Researcher: The target is a lysozyme inhibitor LprI N-terminal domain-containing protein from candidate phyla bacteria: MGWWALPLVLVGFWGITQLDLDCAHKSRSRAQLDRILLAEIETAEDFAQAALGEALGGCLKGADPERCRTETRQRFGTAWTKQKAQIEEKYRRILEEFEVRCRASLT

The starting binder is a nanobody of 117 residues: QVQLQESGGGLVQPGGSLRLSCAASGSSISGYFMGWYRQAPGKQRELVAAISSSGRAIYADSVKGRFTISRDNAKNTVYLQMNSLKPEDTAVYYCTALDFRRLEIYWGQGTQVTVSS

Predicted complex (target, then binder):
Amino acid sequence: MGWWALPLVLVGFWGITQLDLDCAHKSRSRAQLDRILLAEIETAEDFAQAALGEALGGCLKGADPERCRTETRQRFGTAWTKQKAQIEEKYRRILEEFEVRCRASLT
Amino acid sequence: QVQLQESGGGLVQPGGSLRLSCAASGSSISGYFMGWYRQAPGKQRELVAAISSSGRAIYADSVKGRFTISRDNAKNTVYLQMNSLKPEDTAVYYCTALDFRRLEIYWGQGTQVTVSS
């Protein structure tokens, strides 16, 4: 099994503990969410870079190292763009739900 | 292009310590994801430790608590402090620099670490 299984436990705990959105303090709640988003992207990027390094290193032993590297870069670039977008969309949705909840409280 | 040169390998008894250095030239490492890989005879090359440009470190489970990666951007150098060494740590250790913008990885030539009585 791979080392890719480790980050989920830590990120989940941290996110649950830190995500305390408060309609009375919308500006602070938005700032907290932005910090959590940035931290999740930075963590995902660190693991993505380690995974890319391992995959490119694996190409050294292959029959066609240059093709392996080219294909690895292409697949990685697509996957990372998608993963980053998914993280950003998750936090956009959380913020939107927070703002809807806060607006409903005032009505 | 960045060129990487490892040093500090050698023969050490079990329980001993070594500090590997990786000197970079041709480019600053300040924006690079830097790493250490190792390859034992007959085994695949594996990640040992990596450190992001902001200083966040990742370790393989087999070395956590024993190895410490650090970077000194002013000296253009990355270090791997290896404590409590075991025979299983015997390998050629390679320094890497990952250019995330170009999706390119650069390798040093490697330094031999041998842990044996």

Which site are we discussing?

Modeller: A helical surface spanning the target's Glu42 to Lys61, plus Arg73, Phe76 and Trp80. Numbering is sequential along each chain, without an antibody scheme. Every complex here is a model, and every binding outcome is a prediction drawn from it. The starting binder has no reliable placement on the target. It is our first parent, meaning the best design so far, which each candidate is built from and compared with.

Researcher: Does L103D, in the binder's CDR3, give better affinity than the parent?

Modeller: No, poorer predicted affinity. A hydrophobic side chain becomes a short acid, but neither version docks convincingly, so contacts cannot explain the drop.

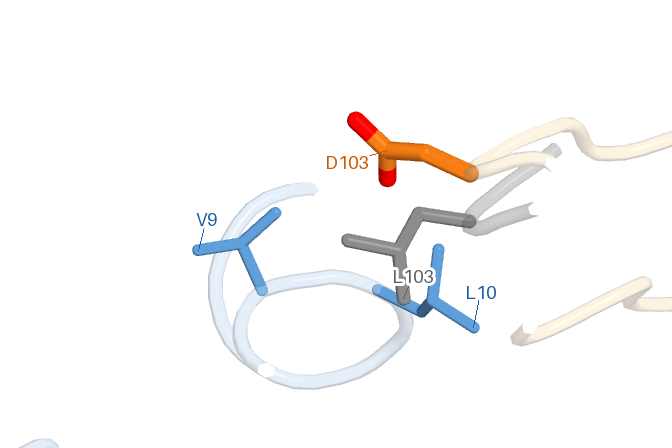
L103D near the target's Val9 and Leu10, with the old binder laid onto the new pose; the old side chain is gray, the new one orange and target residues blue. In every panel, a dashed line is a polar contact in that particular model; the discussion ignores those that don't recur across predictions.

Researcher: Does I105T, also in CDR3, leave binding unchanged?

Modeller: No, predicted binding goes down. Threonine keeps isoleucine's branching but is smaller and more polar. Again there is no trustworthy pose to interpret.

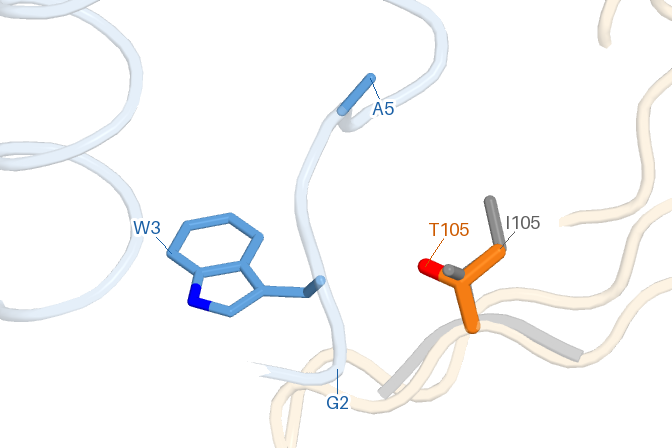
I105T near the target's Gly2, Trp3 and Ala5, with the old binder laid onto the new pose.

Researcher: Is S52A/R102L a stronger binder, a weaker one, or no change?

Modeller: A stronger binder, as modelled, and the new parent. A definite pose appears, with Ala52 in CDR2 grazing the target's Asp46 and Leu102 in CDR3 brushing its Arg73. Removing a positive charge near that arginine may help, but the contacts are light and neither swap can be credited alone.

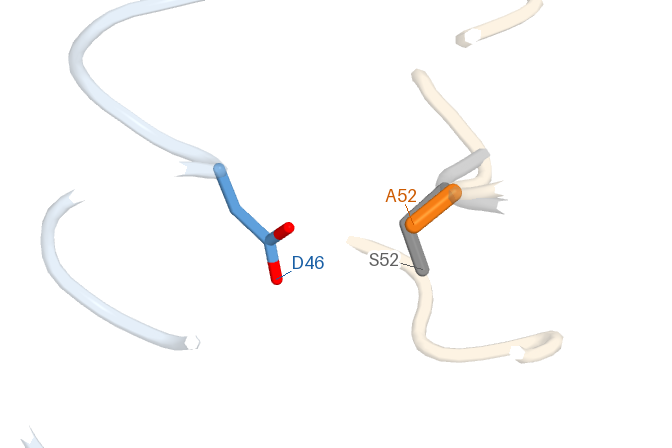
S52A beside the target's Asp46.

Researcher: Does I58L, in CDR2, give the target a stronger partner?

Modeller: Yes, a predicted stronger partner, so it becomes the parent. Ile58 lies against the target's Asp46 and Phe47, whereas Leu58 keeps only Phe47. In the binder's framework, Tyr37 moves its hydrogen bond from the backbone of the target's Ala50 to that of Gly53, while Gln44 and Arg45 gain contact with the target's Lys61 and Leu60, respectively. Leucine's different branching may let the whole binder sit better along the helix.

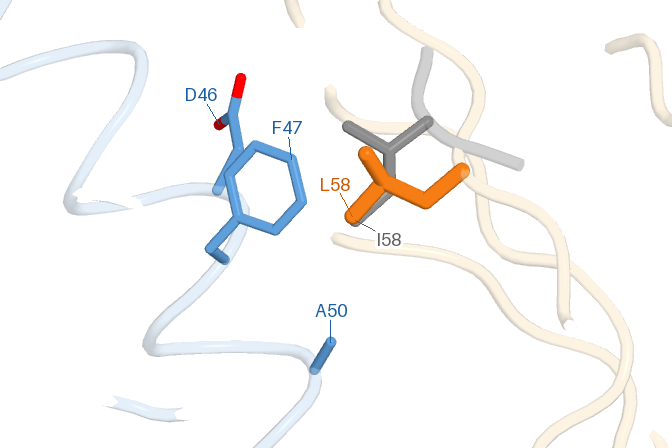
I58L with the target's Asp46, Phe47 and Ala50.

Researcher: Does L58T/F100I improve affinity?

Modeller: No, predicted affinity is far poorer, and the pose becomes unreliable. The parent's Phe100, in CDR3, nestles among the target's Glu45, Gln49, Phe76 and Trp80. Isoleucine lacks its broad ring, and threonine offers the target's Phe47 less hydrophobic surface than Leu58 does. Either loss could matter.

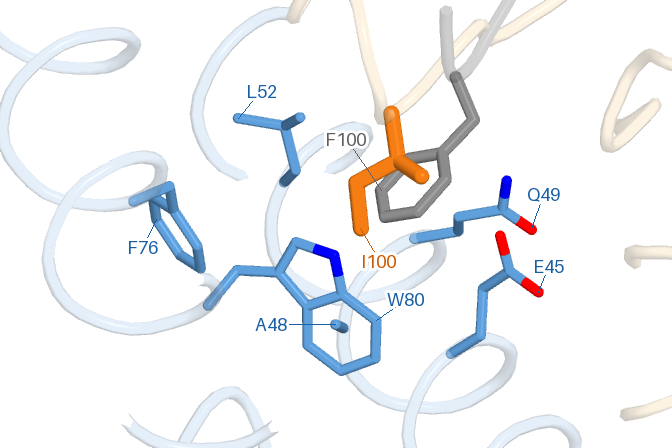
F100I with the target's Glu45, Gln49, Phe76 and Trp80.

Researcher: Is binding the same with F33R/F100L?

Modeller: No, computed binding falls sharply, with no dependable pose. Phe33, in CDR1, normally covers the target's Asp46, Gln49 and Ala50. Arginine might seem suited to the aspartate, but this pair removes two flat rings that probably help seat the binder.

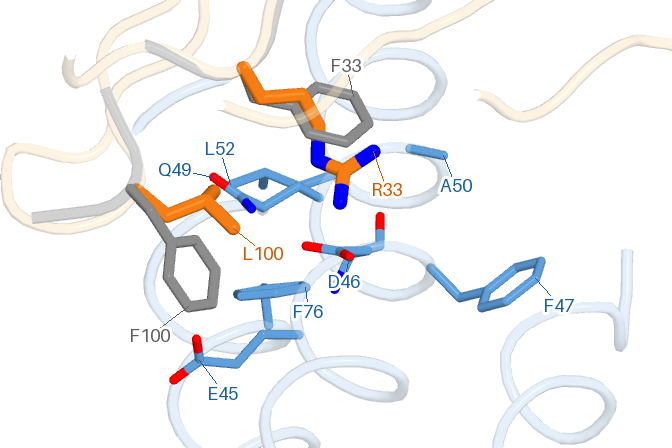
F33R/F100L laid onto the parent's pose, with the target's Asp46, Gln49, Ala50 and Phe76.

Researcher: Where does F100H/L102I fall: stronger, weaker or unchanged?

Modeller: Much weaker in the prediction, and no clear placement survives. Histidine keeps a ring, but a smaller, more polar one that may suit the target's Phe76 and Trp80 poorly. Leu102 only skims the target's Arg73, so I suspect position 100, though the pair cannot establish that.

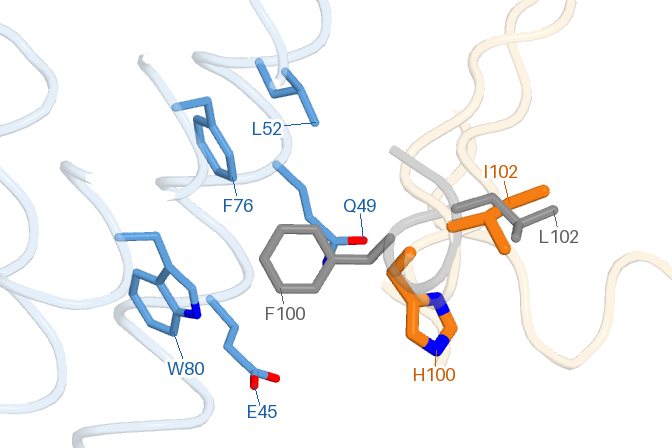
F100H/L102I laid onto the parent's pose, with the target's Gln49, Phe76 and Trp80.

Researcher: Does L103R/E104D make a stronger partner?

Modeller: No, a far weaker one is predicted. Leu103 rests against the target's Leu52, Arg73 and Phe76, and its backbone hydrogen-bonds to Arg73. Arg103 keeps all but the Phe76 contact. Next door in CDR3, Asp104 retains glutamate's salt bridge to the target's Arg73 and adds one to Arg69. That extra bridge apparently does not make up for the pair's costs, which may include putting charge on a partly hydrophobic patch.

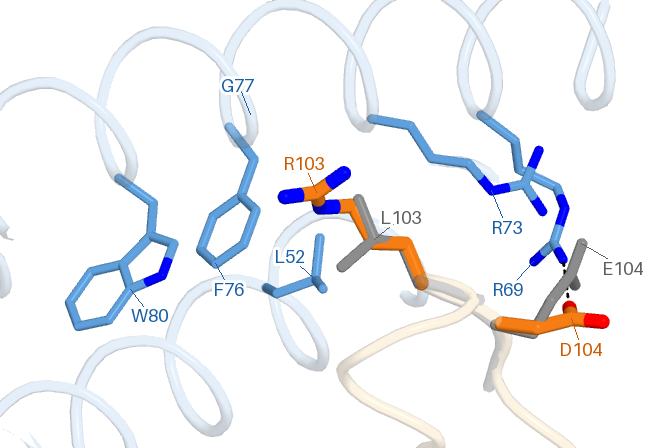
L103R/E104D with the target's Leu52, Arg69, Arg73 and Phe76.

Researcher: Does R56Q/L103Q have better affinity than the parent?

Modeller: No, much poorer modelled affinity, and the docking is uncertain. Arg56, in CDR2, lies against the target's Thr43 and Asp46, hydrogen-bonding to the first and forming a salt bridge with the second. Neutral glutamine cannot make that bridge, and at 103 it puts a polar group where leucine meets the target's Leu52 and Phe76. Both swaps plausibly hurt.

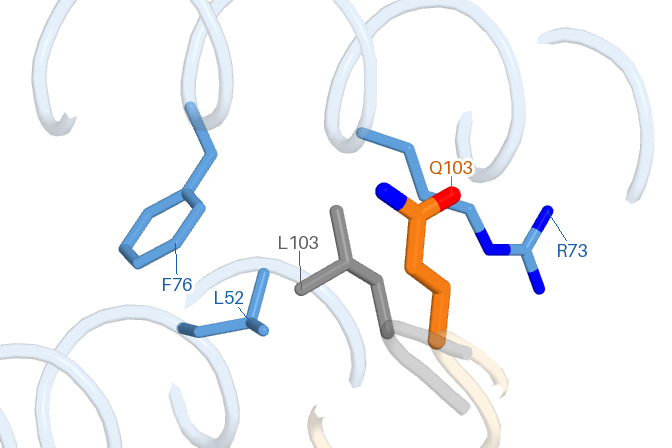
L103Q laid onto the parent's pose, with the target's Leu52, Arg73 and Phe76.

Researcher: Does F33L/L103R leave binding where it is?

Modeller: No, expected binding drops steeply, leaving no credible pose. Leu33 stays hydrophobic but offers less surface to the target's Asp46, Gln49 and Ala50. Arg103 again brings charge to the patch around the target's Leu52. Their shares cannot be separated here.

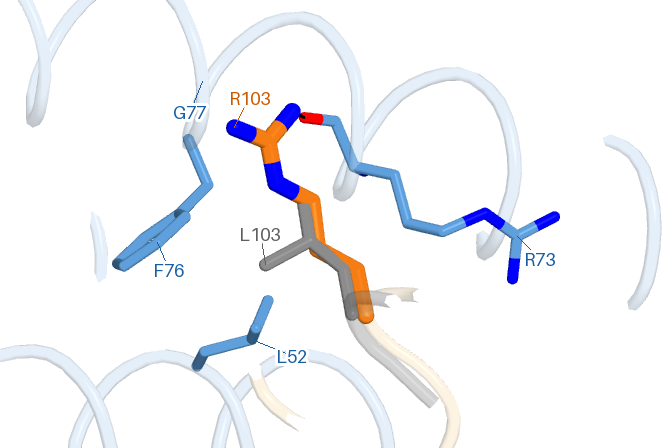
L103R with the target's Leu52, Arg73 and Phe76.

Researcher: How would you class R56V: stronger, weaker or no change?

Modeller: Far weaker by prediction, and this single swap is enough to unsettle the pose. Valine's short, uncharged side chain can neither hydrogen-bond to the target's Thr43 nor pair with its Asp46. I infer that arginine's reach and charge anchor this end of the interface.

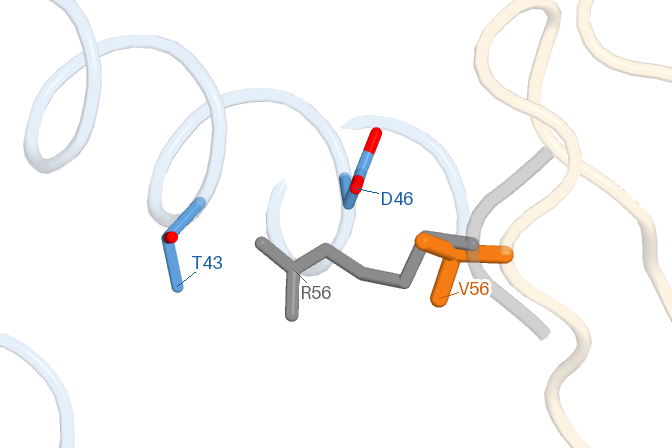
R56V with the target's Thr43 and Asp46.

Researcher: Does the target get a stronger partner from S54F/F100G?

Modeller: No, a much weaker one in the model, without a convincing pose. Ser54, in CDR2, lightly touches the target's Glu42 and Asp46, acids to which phenylalanine offers no charge partner. Gly100 removes the whole side chain facing the target's Phe76 and Trp80, and may also loosen the loop.

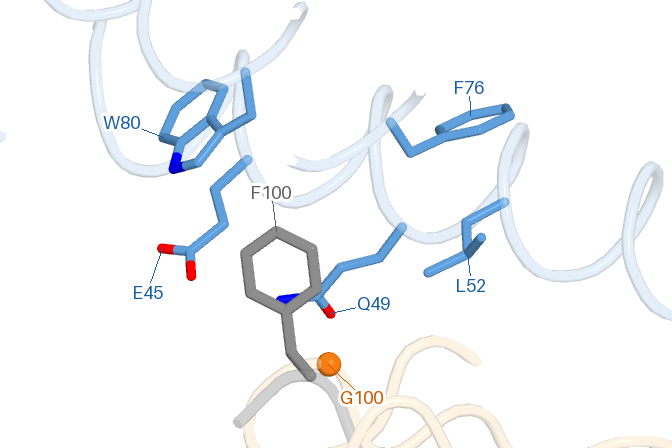
F100G with the target's Glu45, Gln49, Phe76 and Trp80.

Researcher: Is affinity better with G31N/L103R?

Modeller: No, computed affinity is far poorer. Position 31, in CDR1, has no lasting target contact either way, and here Arg103 keeps all of leucine's partners, including the target's Phe76. The losses lie elsewhere: the binder's Tyr37, Leu47 and Ile105 stop packing against the target's Glu54, Ala50 and Gly53, respectively. That suggests a subtly shifted fit.

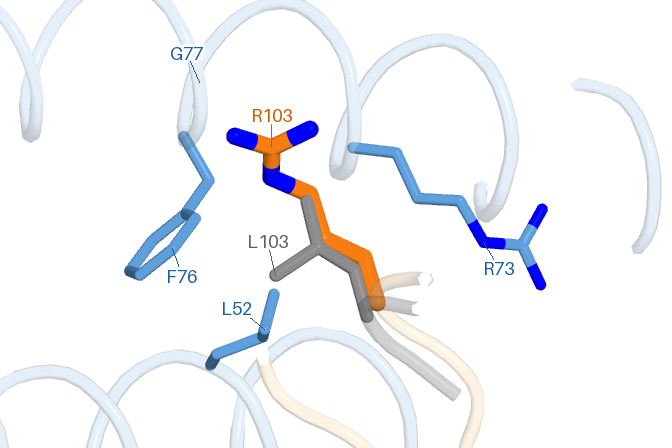
L103R with the target's Leu52, Arg73, Phe76 and Gly77.

Researcher: Does binding stay unchanged with F100R/L102K?

Modeller: No, predicted binding goes down a long way, and the placement becomes doubtful. Arg100 could in principle pair with the target's Glu45, but it gives up phenylalanine's fit against Phe76 and Trp80. Lys102 returns a positive charge near the target's Arg73, where repulsion is possible.

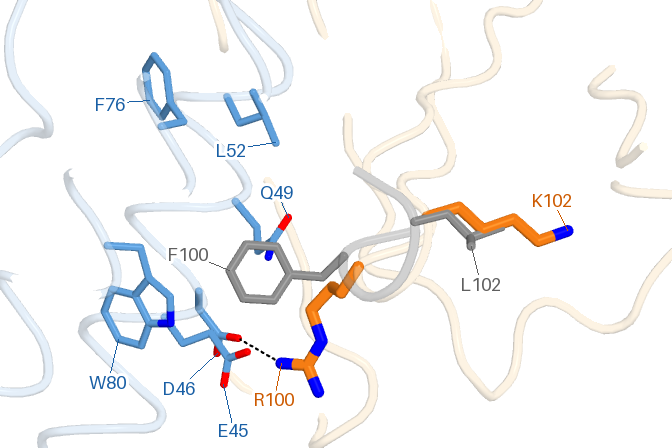
F100R/L102K with the target's Glu45, Gln49, Phe76 and Trp80.

Researcher: Stronger, weaker or no change for G31D/L103R?

Modeller: A much weaker binder, as computed. Like glycine, Asp31 makes no persistent contact. Arg103 adds a hydrogen bond to the backbone of the target's Arg73 but loses Phe76. These small differences do not readily explain so large a fall.

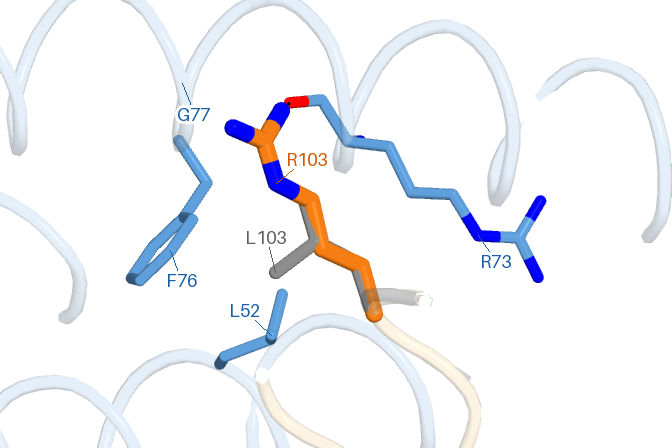
L103R with the target's Leu52, Arg73 and Phe76.

Researcher: Does L103R alone give a stronger partner?

Modeller: No, a weaker predicted partner, though less drastically than in the pairs. It again gains the bond to the backbone of the target's Arg73 and loses Phe76. Since the G31N pair keeps Phe76 and still suffers, that contact is unlikely to be the whole story. Aspartate, glutamine and arginine at 103 all appear in poorer candidates, suggesting a preference for a nonpolar side chain.

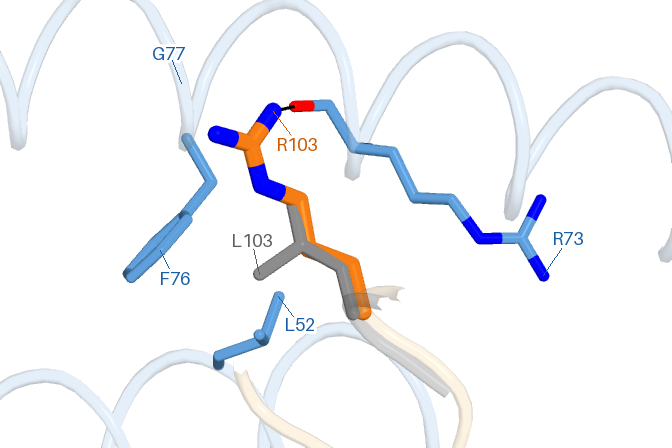
L103R alone, with the target's Leu52, Arg73 and Phe76.

Researcher: Does G31N/R101A give better affinity?

Modeller: No, poorer predicted affinity. Neither position, in CDR1 and CDR3 respectively, holds a steady target contact before or after. The binder's Leu58 picks up the target's Asp46 while its Ala52 lets go of it. That exchange explains little; altered loop shape is one possibility.

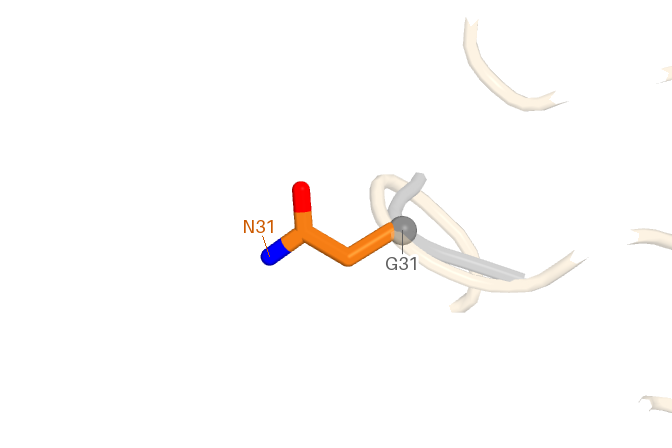
G31N, with no target residue close enough to be drawn.

Researcher: Does S28T/S54R leave binding unchanged?

Modeller: No, predicted binding goes up, and both swaps are kept. Where Ser54 only grazes the target's Glu42 and Asp46, Arg54 lies along Glu42 and forms salt bridges with both Glu42 and Glu45, although the binder's Ala52 loses its contact with Asp46. Position 28, in CDR1, has no steady contact either way. Matching a long cation to this acidic patch is the likely benefit, but no candidate separates the two swaps.

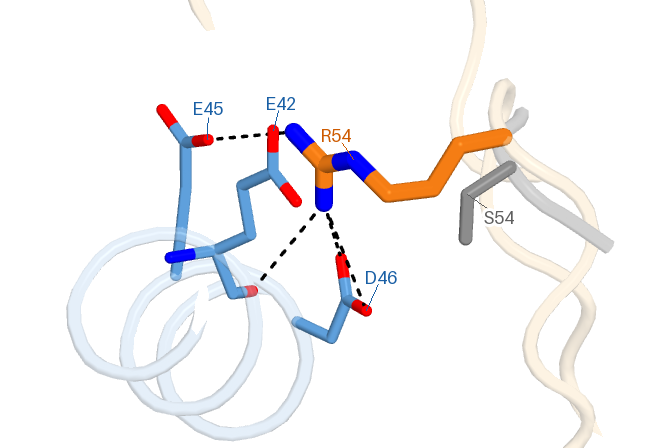
S54R with the target's Glu42, Glu45 and Asp46.

Researcher: Which design is best overall?

Modeller: That last candidate, carrying S28T/S52A/S54R/I58L/R102L: QVQLQESGGGLVQPGGSLRLSCAASGSTISGYFMGWYRQAPGKQRELVAAIASRGRALYADSVKGRFTISRDNAKNTVYLQMNSLKPEDTAVYYCTALDFRLLEIYWGQGTQVTVSS

It is predicted to bind far better than the start, with moderate confidence in the modelled interface.

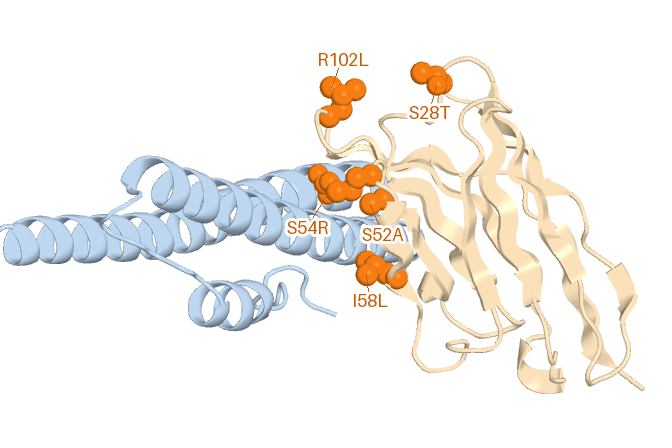
The whole final complex, with the target pale blue, the binder pale orange and side chains that differ from the start as orange spheres.

Researcher: What does this target want from a binder?

Modeller: The predictions favor long, positive side chains facing its acidic end: the binder's Arg56 at Thr43 and Asp46, and probably Arg54 at Glu42 and Glu45. Across the middle they favor the binder's Phe33 over Gln49 and Ala50, its Leu58 against Phe47, and its Phe100 against Phe76 and Trp80. Every candidate replacing either phenylalanine is predicted to be far weaker, although each carries a second swap.

Around the target's Leu52 and Arg73, the favored design has nonpolar Leu98 and Leu103, with acidic Glu104 supplying a salt bridge. The binder's Ile105 and framework residues Tyr37, Gln44, Arg45, Leu47 and Trp107 extend the interface along the helix to the target's Lys61.

The models argue against removing Arg56, replacing the two rings, or putting polar or charged groups at 103, even for an extra hydrogen bond. They also caution against treating loop positions such as 31 and 101 as free to change merely because they make no steady contact.